Side-chain replacements in a minibinder for a Photorhabdus cytoplasmic protein

The target is a cytoplasmic protein from Photorhabdus, or possibly one domain of it.

Target sequence: MDNCPRCRFTEGSILLPEGYQEQTVNIIIAPDAPALNISRDQLVEGEDLSSYLTRQKGLLKNGLRDWQLLEEQPATLGDNLLQGTALLSRYRPKKGQQVYQYQAVFLLDEKKTLIFTLSSQQAFTDAQRQWLDDCLNSFHF

Starting minibinder sequence: MRYYLVLYEKDGKIKAVSKTENESLREVRKRVGLKPGDKIALSAPVKEKLDDEQLDSFARIWGAGSRSLVYRILSPYLVYQ

Computed backbone of the complex, before any changes:
Amino acid sequence: MDNCPRCRFTEGSILLPEGYQEQTVNIIIAPDAPALNISRDQLVEGEDLSSYLTRQKGLLKNGLRDWQLLEEQPATLGDNLLQGTALLSRYRPKKGQQVYQYQAVFLLDEKKTLIFTLSSQQAFTDAQRQWLDDCLNSFHF
Amino acid sequence: MRYYLVLYEKDGKIKAVSKTENESLREVRKRVGLKPGDKIALSAPVKEKLDDEQLDSFARIWGAGSRSLVYRILSPYLVYQ
Repeated sequence: MDNCPRCRFTEGSILLPEGYQEQTVNIIIAPDAPALNISRDQLVEGEDLSSYLTRQKGLLKNGLRDWQLLEEQPATLGDNLLQGTALLSRYRPKKGQQVYQYQAVFLLDEKKTLIFTLSSQQAFTDAQRQWLDDCLNSFHF
Repeated sequence: MRYYLVLYEKDGKIKAVSKTENESLREVRKRVGLKPGDKIALSAPVKEKLDDEQLDSFARIWGAGSRSLVYRILSPYLVYQ
């Protein structure tokens, strides 16, 4: 029995030695739009998506200046392959500046999330929101 | 001039500073007083120099164990080249 996990990436995988952790982030860069961040996270023992999001909001509220949740609504990934939650939030890193963040969070299994994030110093346009929706709808395993 | 966010651990706490491209991580370690065994957790290029309030925010979130969240909130500040 191979008790060591593997770090997986596009080209394959390698052994992840005991005590090591990995963090994978995909960045999709667009010339005239916010970059799309695709990231992963782990639920803590006993969490479901709702309690995970409650914990995440707490970290954001305590860590970011003037953080405010603006929207929270159900979301789907792919052709109804996964159910999740989309959050729109804003914080003010400096006086006179603001950052909007749109996060679509999906539960891959009982322990893991897949998260799609856009960030912008301006409110998202309808075109930018549609672009993200199209990306999410195009998801395949 | 390229600026970097540097997150580091000192005395069991996560802290943050800026460095320029002309300062090595060894020089940062000396400037902030890191001893052998103290770790630099992240060094990432940013579009503009972050101020102290922004640096403190990233350090707090990382120190609360939310590494994934730091990568997500850092995104608008990163240089992608």

All structures and binding effects described here are computed estimates, which only experiments could confirm.

The first variant combines R60K and I73L, for a predicted gain, and becomes the running best. The starting design cannot be placed reliably on the target, so there are no old contacts to compare. Now K60, in the binder's second helix, hydrogen-bonds to the backbone of target N62, while L73, in the third helix, rests against target L60 and L64. Leucine plausibly suits this hydrophobic patch, though either replacement could be responsible.

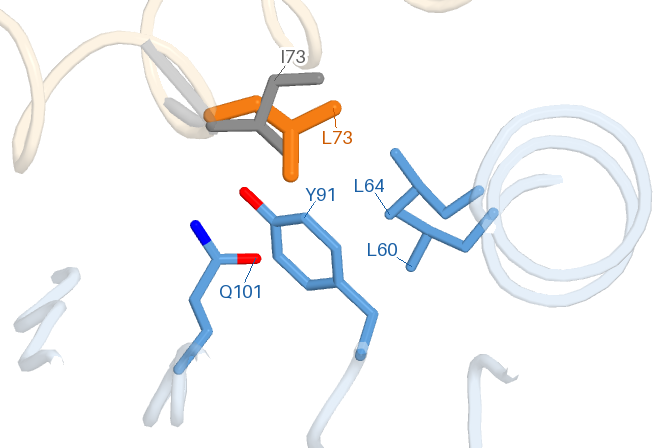
I73L beside target L60, L64, Y91 and Q101, with the old side chain gray, the new one orange and target residues blue. These views use one predicted model apiece and draw its polar contacts as dashes; the text counts only contacts that most of the models share.

With R67P and S75Q, both in the third helix, the design is expected to be a stronger binder, and both are kept. Position 67 only grazes target Q21 and Q23 before and after. The clearer change is at 75, where serine hardly reached target A35 and N37. The longer glutamine lies against N37 and hydrogen-bonds to it and to the A35 backbone, suggesting that reach matters here.

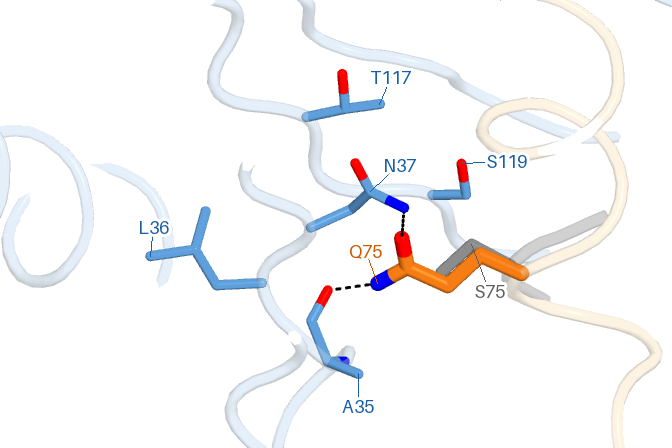
S75Q with target A35, N37, T117 and S119.

R72L with Q75M brings a large predicted loss and is discarded. In the running best, R72 of the third helix lies across target strand residues S39, I115 and T117 and hydrogen-bonds to target Q56 and Q103. Leucine cannot make those bonds, and methionine is a poor substitute for the amide of binder Q75. With both polar groups gone, the binder has no dependable placement.

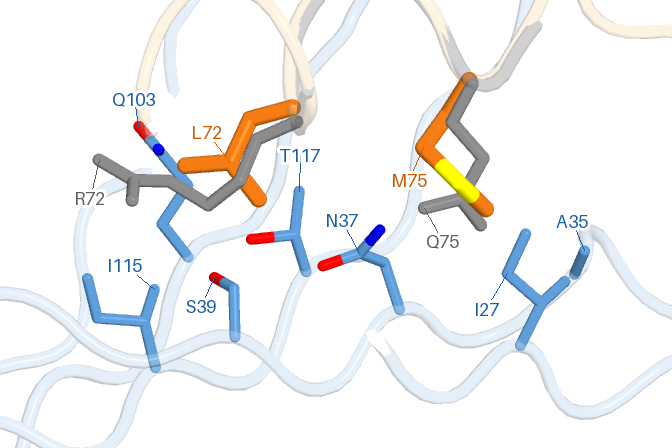
R72L and Q75M among target A35, N37, S39, Q103, I115 and T117.

The pair S57H and R72V is predicted to destabilize the complex greatly, and neither is kept. S57, in the second helix, had hydrogen-bonded to the backbone of target G63, and valine lacks both the length and the polar tip of arginine. The binding position again becomes uncertain. Removal of R72 is common to this variant and the last, making it the likely cause, although the histidine may contribute.

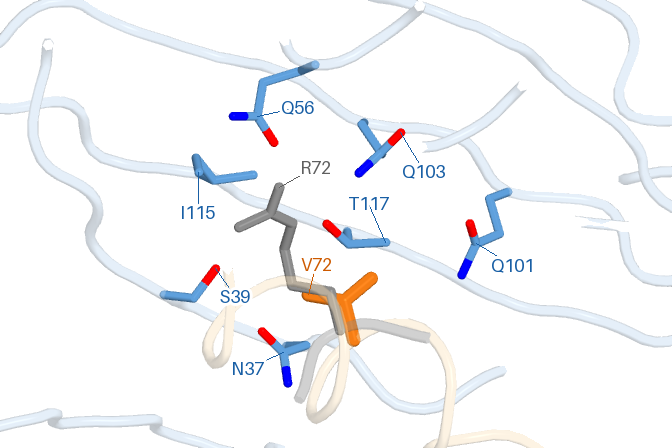
R72V near target S39, Q56, Q103, I115 and T117.

Replacing the third-helix tyrosines through Y71L and Y77F comes out ahead in the prediction, giving a new running best. Y71 leaned on target Q23, whereas leucine only brushes Q23, V25 and N37. Position 77 trades a hydrogen bond to target Y91 for contact with target P93. Aromatic rings sit well against proline, which may compensate for the lost hydroxyl.

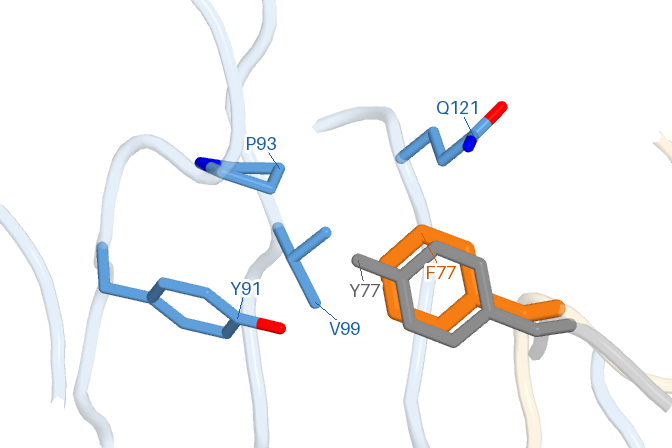
Y77F beside target Y91 and P93.

D51E and Q54L together are predicted to be helpful and are carried forward. Binder loop position 51 touches target K94 with either acid. In the second helix, Q54 contacted target P93 and K94, while leucine settles on P93 alone, a reasonable nonpolar match. Elsewhere, binder E48 and R72 gain salt bridges to target K94 and D41 respectively, binder S66 hydrogen-bonds to target Q56, and binder I61 leaves target G63. The benefit may therefore come partly from a reseating of the interface.

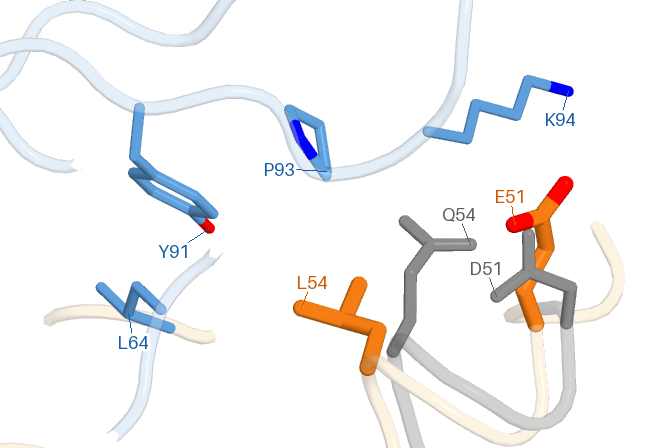
Q54L and D51E near target L64, Y91, P93 and K94.

Q75N with F77N falls far behind in the prediction, so the running best stands. Asparagine keeps glutamine's amide but is a carbon shorter, and at 75 it loses the hydrogen bonds to target A35 and N37. At 77 it gives up the ring's contact with target P93 and finds no lasting partner. Both side chains seem too short for their sites.

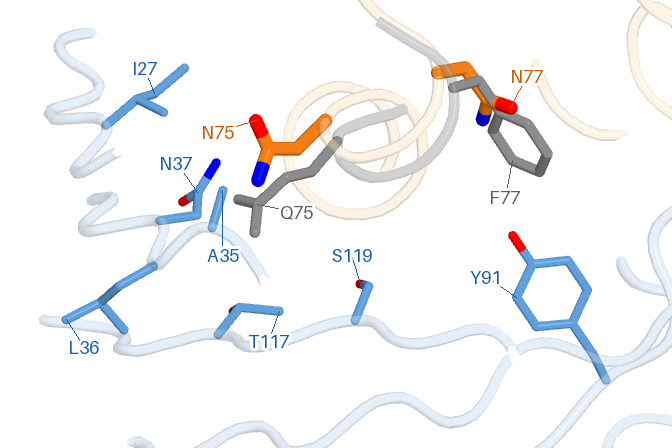
Q75N and F77N with target A35, N37, Y91 and S119.

A variant carrying F77L and Y80N is expected to be a weaker binder and is set aside. Leucine at 77 leaves target P93 and only skims Y91 and Q121, so being hydrophobic may not be enough there. Y80, in the binder's terminal loop, covered target I27 and I29, which the small, polar asparagine does not. Binder R72 also loses its salt bridge to target D41 and its contact with T117.

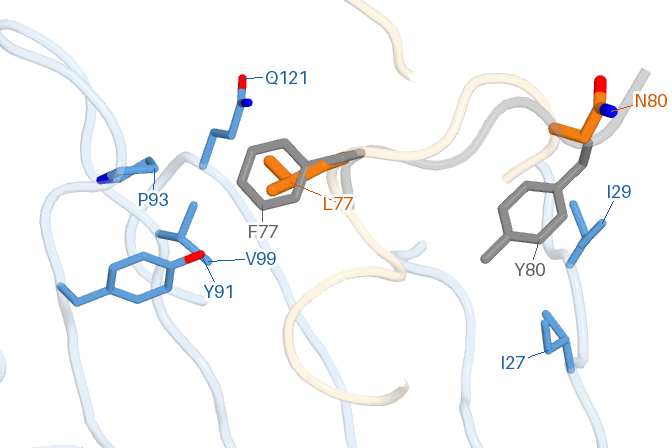
F77L and Y80N with target I27, I29, Y91, P93 and Q121.

Pairing Q75N with Y80A gives a predicted loss, and the pair is dropped. N75 again sits near target A35 and N37 without bonding, and alanine retains only a faint contact with target I29. The loss is smaller than when Q75N accompanied F77N, hinting that the ring at binder position 77 matters more than the one at 80.

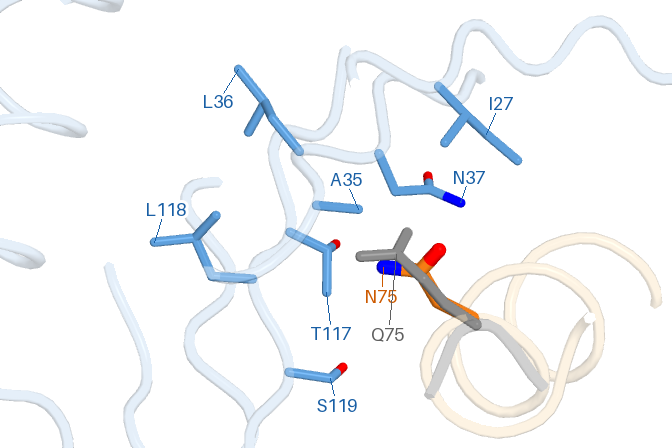
Q75N near target I27, A35, N37, T117 and S119.

A41L and L71Q are predicted to be harmless but bring no gain, leaving the running best unchanged. Position 41, in the binder's third strand, makes no persistent contact with the target as either residue. L71 rests on target Q23 in the running best, and glutamine only brushes Q23 and N37. That contact appears to contribute little.

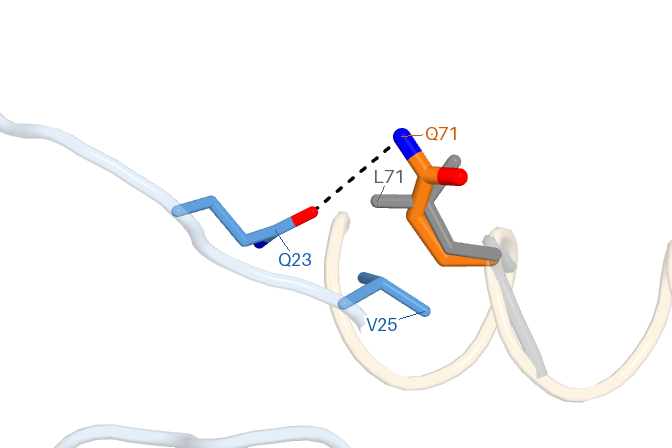
L71Q beside target Q23 and V25.

The combination of F58G and Q75L is predicted to be very harmful and is not retained. The binder can no longer be positioned with any certainty. Leucine cannot reproduce the hydrogen bonds from Q75 to target A35 and N37. F58 made only marginal contact with target Y91, but glycine could loosen the binder's second helix, so the damage may lie in the fold as well as the interface.

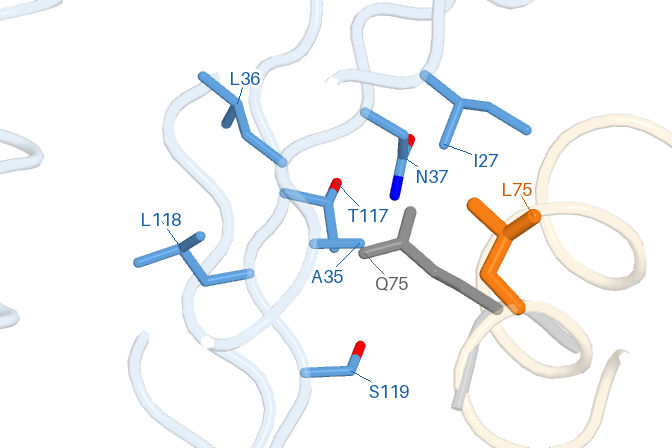
Q75L among target I27, A35, N37, T117 and S119.

L71D with P76E comes out about level in the prediction, and the running best stays. Aspartate at 71 loses touch with the target. In the same helix, P76 contacted target S119, while glutamate extends across V99, S119, S120 and Q121 and hydrogen-bonds to Q121. Binder K60 and Q75 gain bonds to the target backbone, but binder R72 loses contact with target S39 and its salt bridge to D41. These changes may cancel, so a broader footprint need not mean a better design.

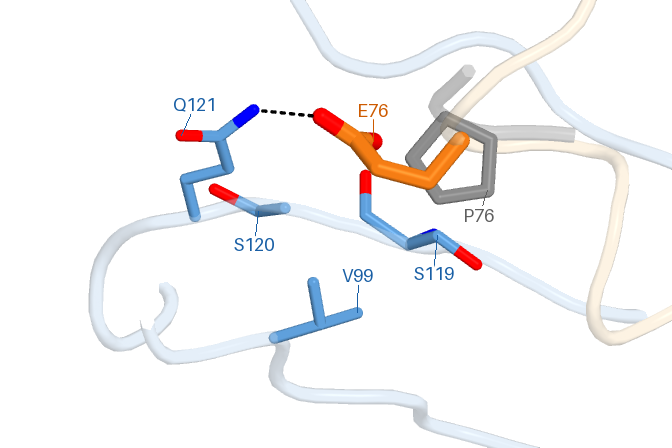
P76E with target V99, S119, S120 and Q121.

A large predicted loss follows L54Q and F77L, and neither is adopted. Binder L54 and F77 both rested on target P93. Glutamine now hardly meets it, and leucine at 77 has no consistent partner. Binder S66 and Q75 also lose hydrogen bonds to target Q56 and N37 respectively. Releasing both holds on the proline may unsettle the wider interface.

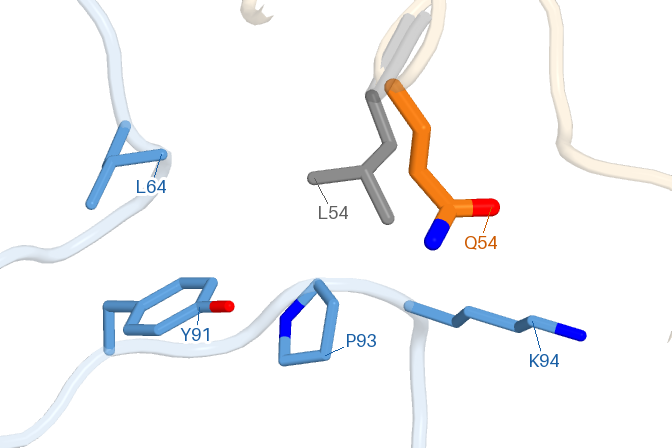
L54Q near target L64, Y91, P93 and K94.

S57N and P76S are predicted to destabilize the complex and are left behind. N57 preserves the hydrogen bond to the backbone of target G63 and adds close contact with it, while S76 still touches target S119. Apart from binder R72 slipping off target S39, the contacts offer little explanation.

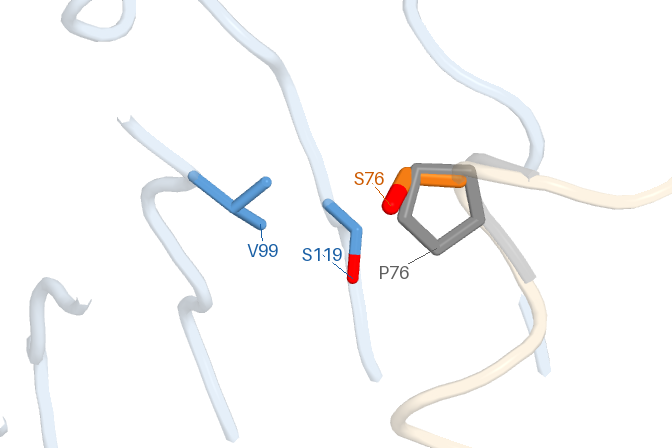
P76S beside target V99 and S119.

With Q75Y and Y80L, the design comes out ahead in the prediction and becomes the running best. Where glutamine engaged target A35 and N37, tyrosine also lies against I27 and S119, and it hydrogen-bonds to the backbone of A35, T117 and S119. A broad ring tipped with a hydroxyl seems to provide both the reach and the polarity this site favors. L80 keeps contact with target I27 but not I29, and binder K60 regains its bond to the backbone of target N62. The tyrosine is the more obvious contributor, though it is not tested alone.

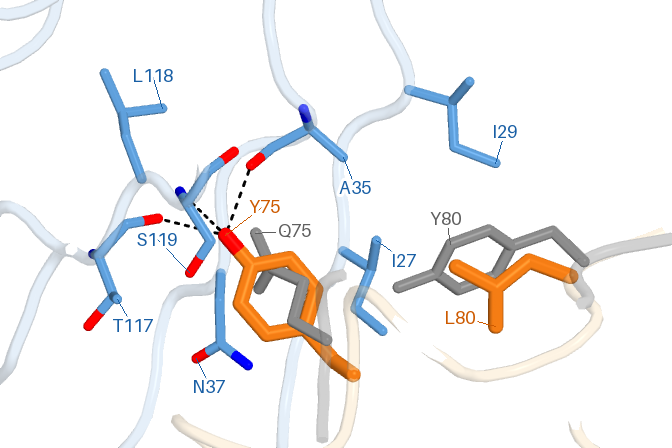
Q75Y and Y80L with target I27, I29, A35, N37, T117 and S119.

R72K with L80V is expected to make a much weaker binder, and both are discarded. Lysine preserves the positive charge and the hydrogen bonds to target Q101 and Q103. However, it loses arginine's salt bridge to target D41, its bonds to Y52 and Q56, and its contact with S39 and I115. Valine at 80 shifts from target I27 to I29. Charge alone appears insufficient at 72, probably because arginine's flat guanidinium group can serve partners in several directions.

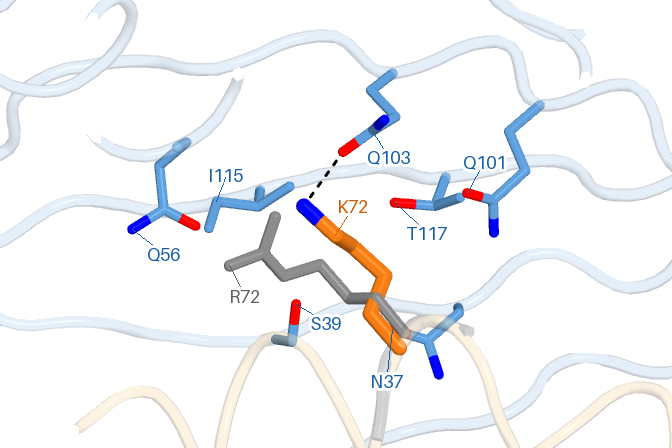
R72K among target S39, Q56, Q101, Q103, I115 and T117.

L54Q and Y75S are predicted to be harmful, so the running best is retained. This time Q54 stays against target P93. Serine at 75 gives up the tyrosine's packing and backbone hydrogen bonds and merely grazes target N37, while binder L73 loses contact with target Y91. A hydroxyl on so short a side chain probably cannot reach the same partners.

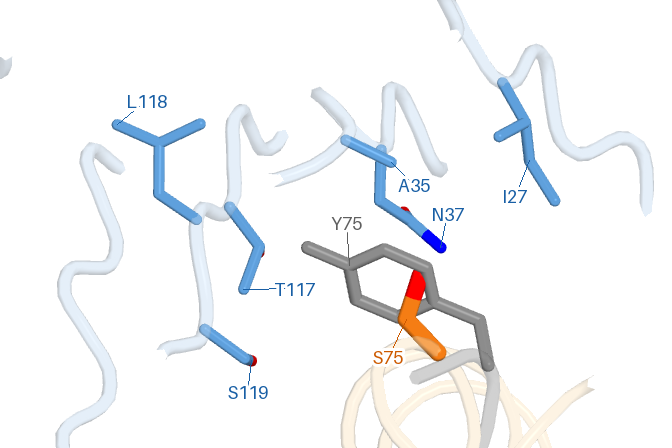
Y75S near target I27, A35, N37, T117 and S119.

Y75S combined with L78F produces a large predicted loss and is not kept. S75 manages a hydrogen bond to target N37 but abandons the tyrosine's other partners. In the binder's terminal loop, position 78 goes from having no stable contact to resting on target I27. The new ring does not make up for the missing tyrosine, and the contacts do not explain why this variant suffers more than the previous one.

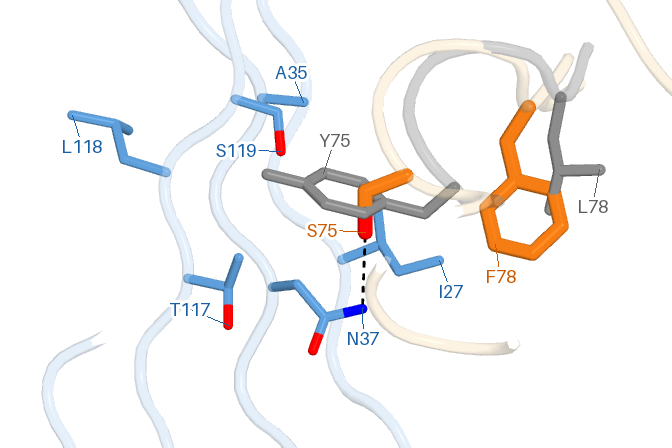
Y75S and L78F with target I27, A35, N37, T117 and S119.

The best design overall carries D51E, Q54L, R60K, R67P, Y71L, I73L, S75Y, Y77F and Y80L relative to the start. It comes out far ahead of the starting design in the prediction, with a confidently modelled interface.

Final minibinder sequence: MRYYLVLYEKDGKIKAVSKTENESLREVRKRVGLKPGDKIALSAPVKEKLEDELLDSFAKIWGAGSPSLVLRLLYPFLVLQ

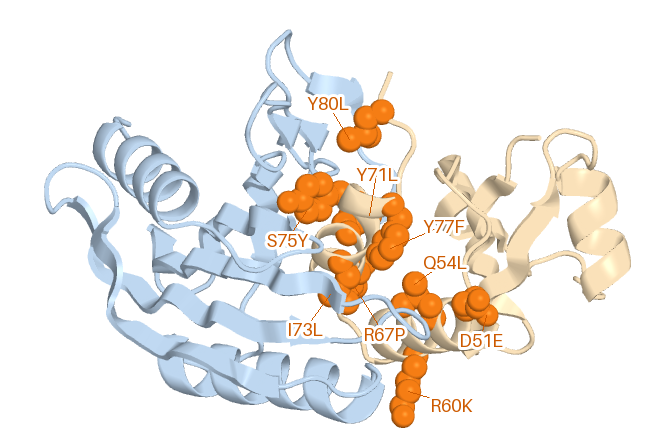
The whole final complex, with the target pale blue, the binder pale orange and side chains that differ from the start shown as orange spheres.

The predictions favor a binder that lays its third helix against the target's strands, with arginine at 72 and tyrosine at 75. R72 links target D41, Y52, Q56 and Q103, while Y75 fills the space among target I27, A35, N37 and S119 and bonds to the backbone. Around these, the favored design has leucine at 73 against target L60, L64 and Y91, phenylalanine at 77 and leucine at 54 on target P93, and a sizeable hydrophobic residue at 80 over target I27. Its second helix adds hydrogen bonds from S57 and K60 to the backbone of target G63 and N62, and binder E48 and E53 pair with target K94 and R65. Binder position 71 appears tolerant.

Because every replacement is tested with a partner, individual assignments remain inferences. The predictions argue against replacing R72, even with lysine, and against short or purely hydrophobic side chains at 75. They also disfavor removing the ring at 77, putting small residues at 80 and, less certainly, placing glycine at 58.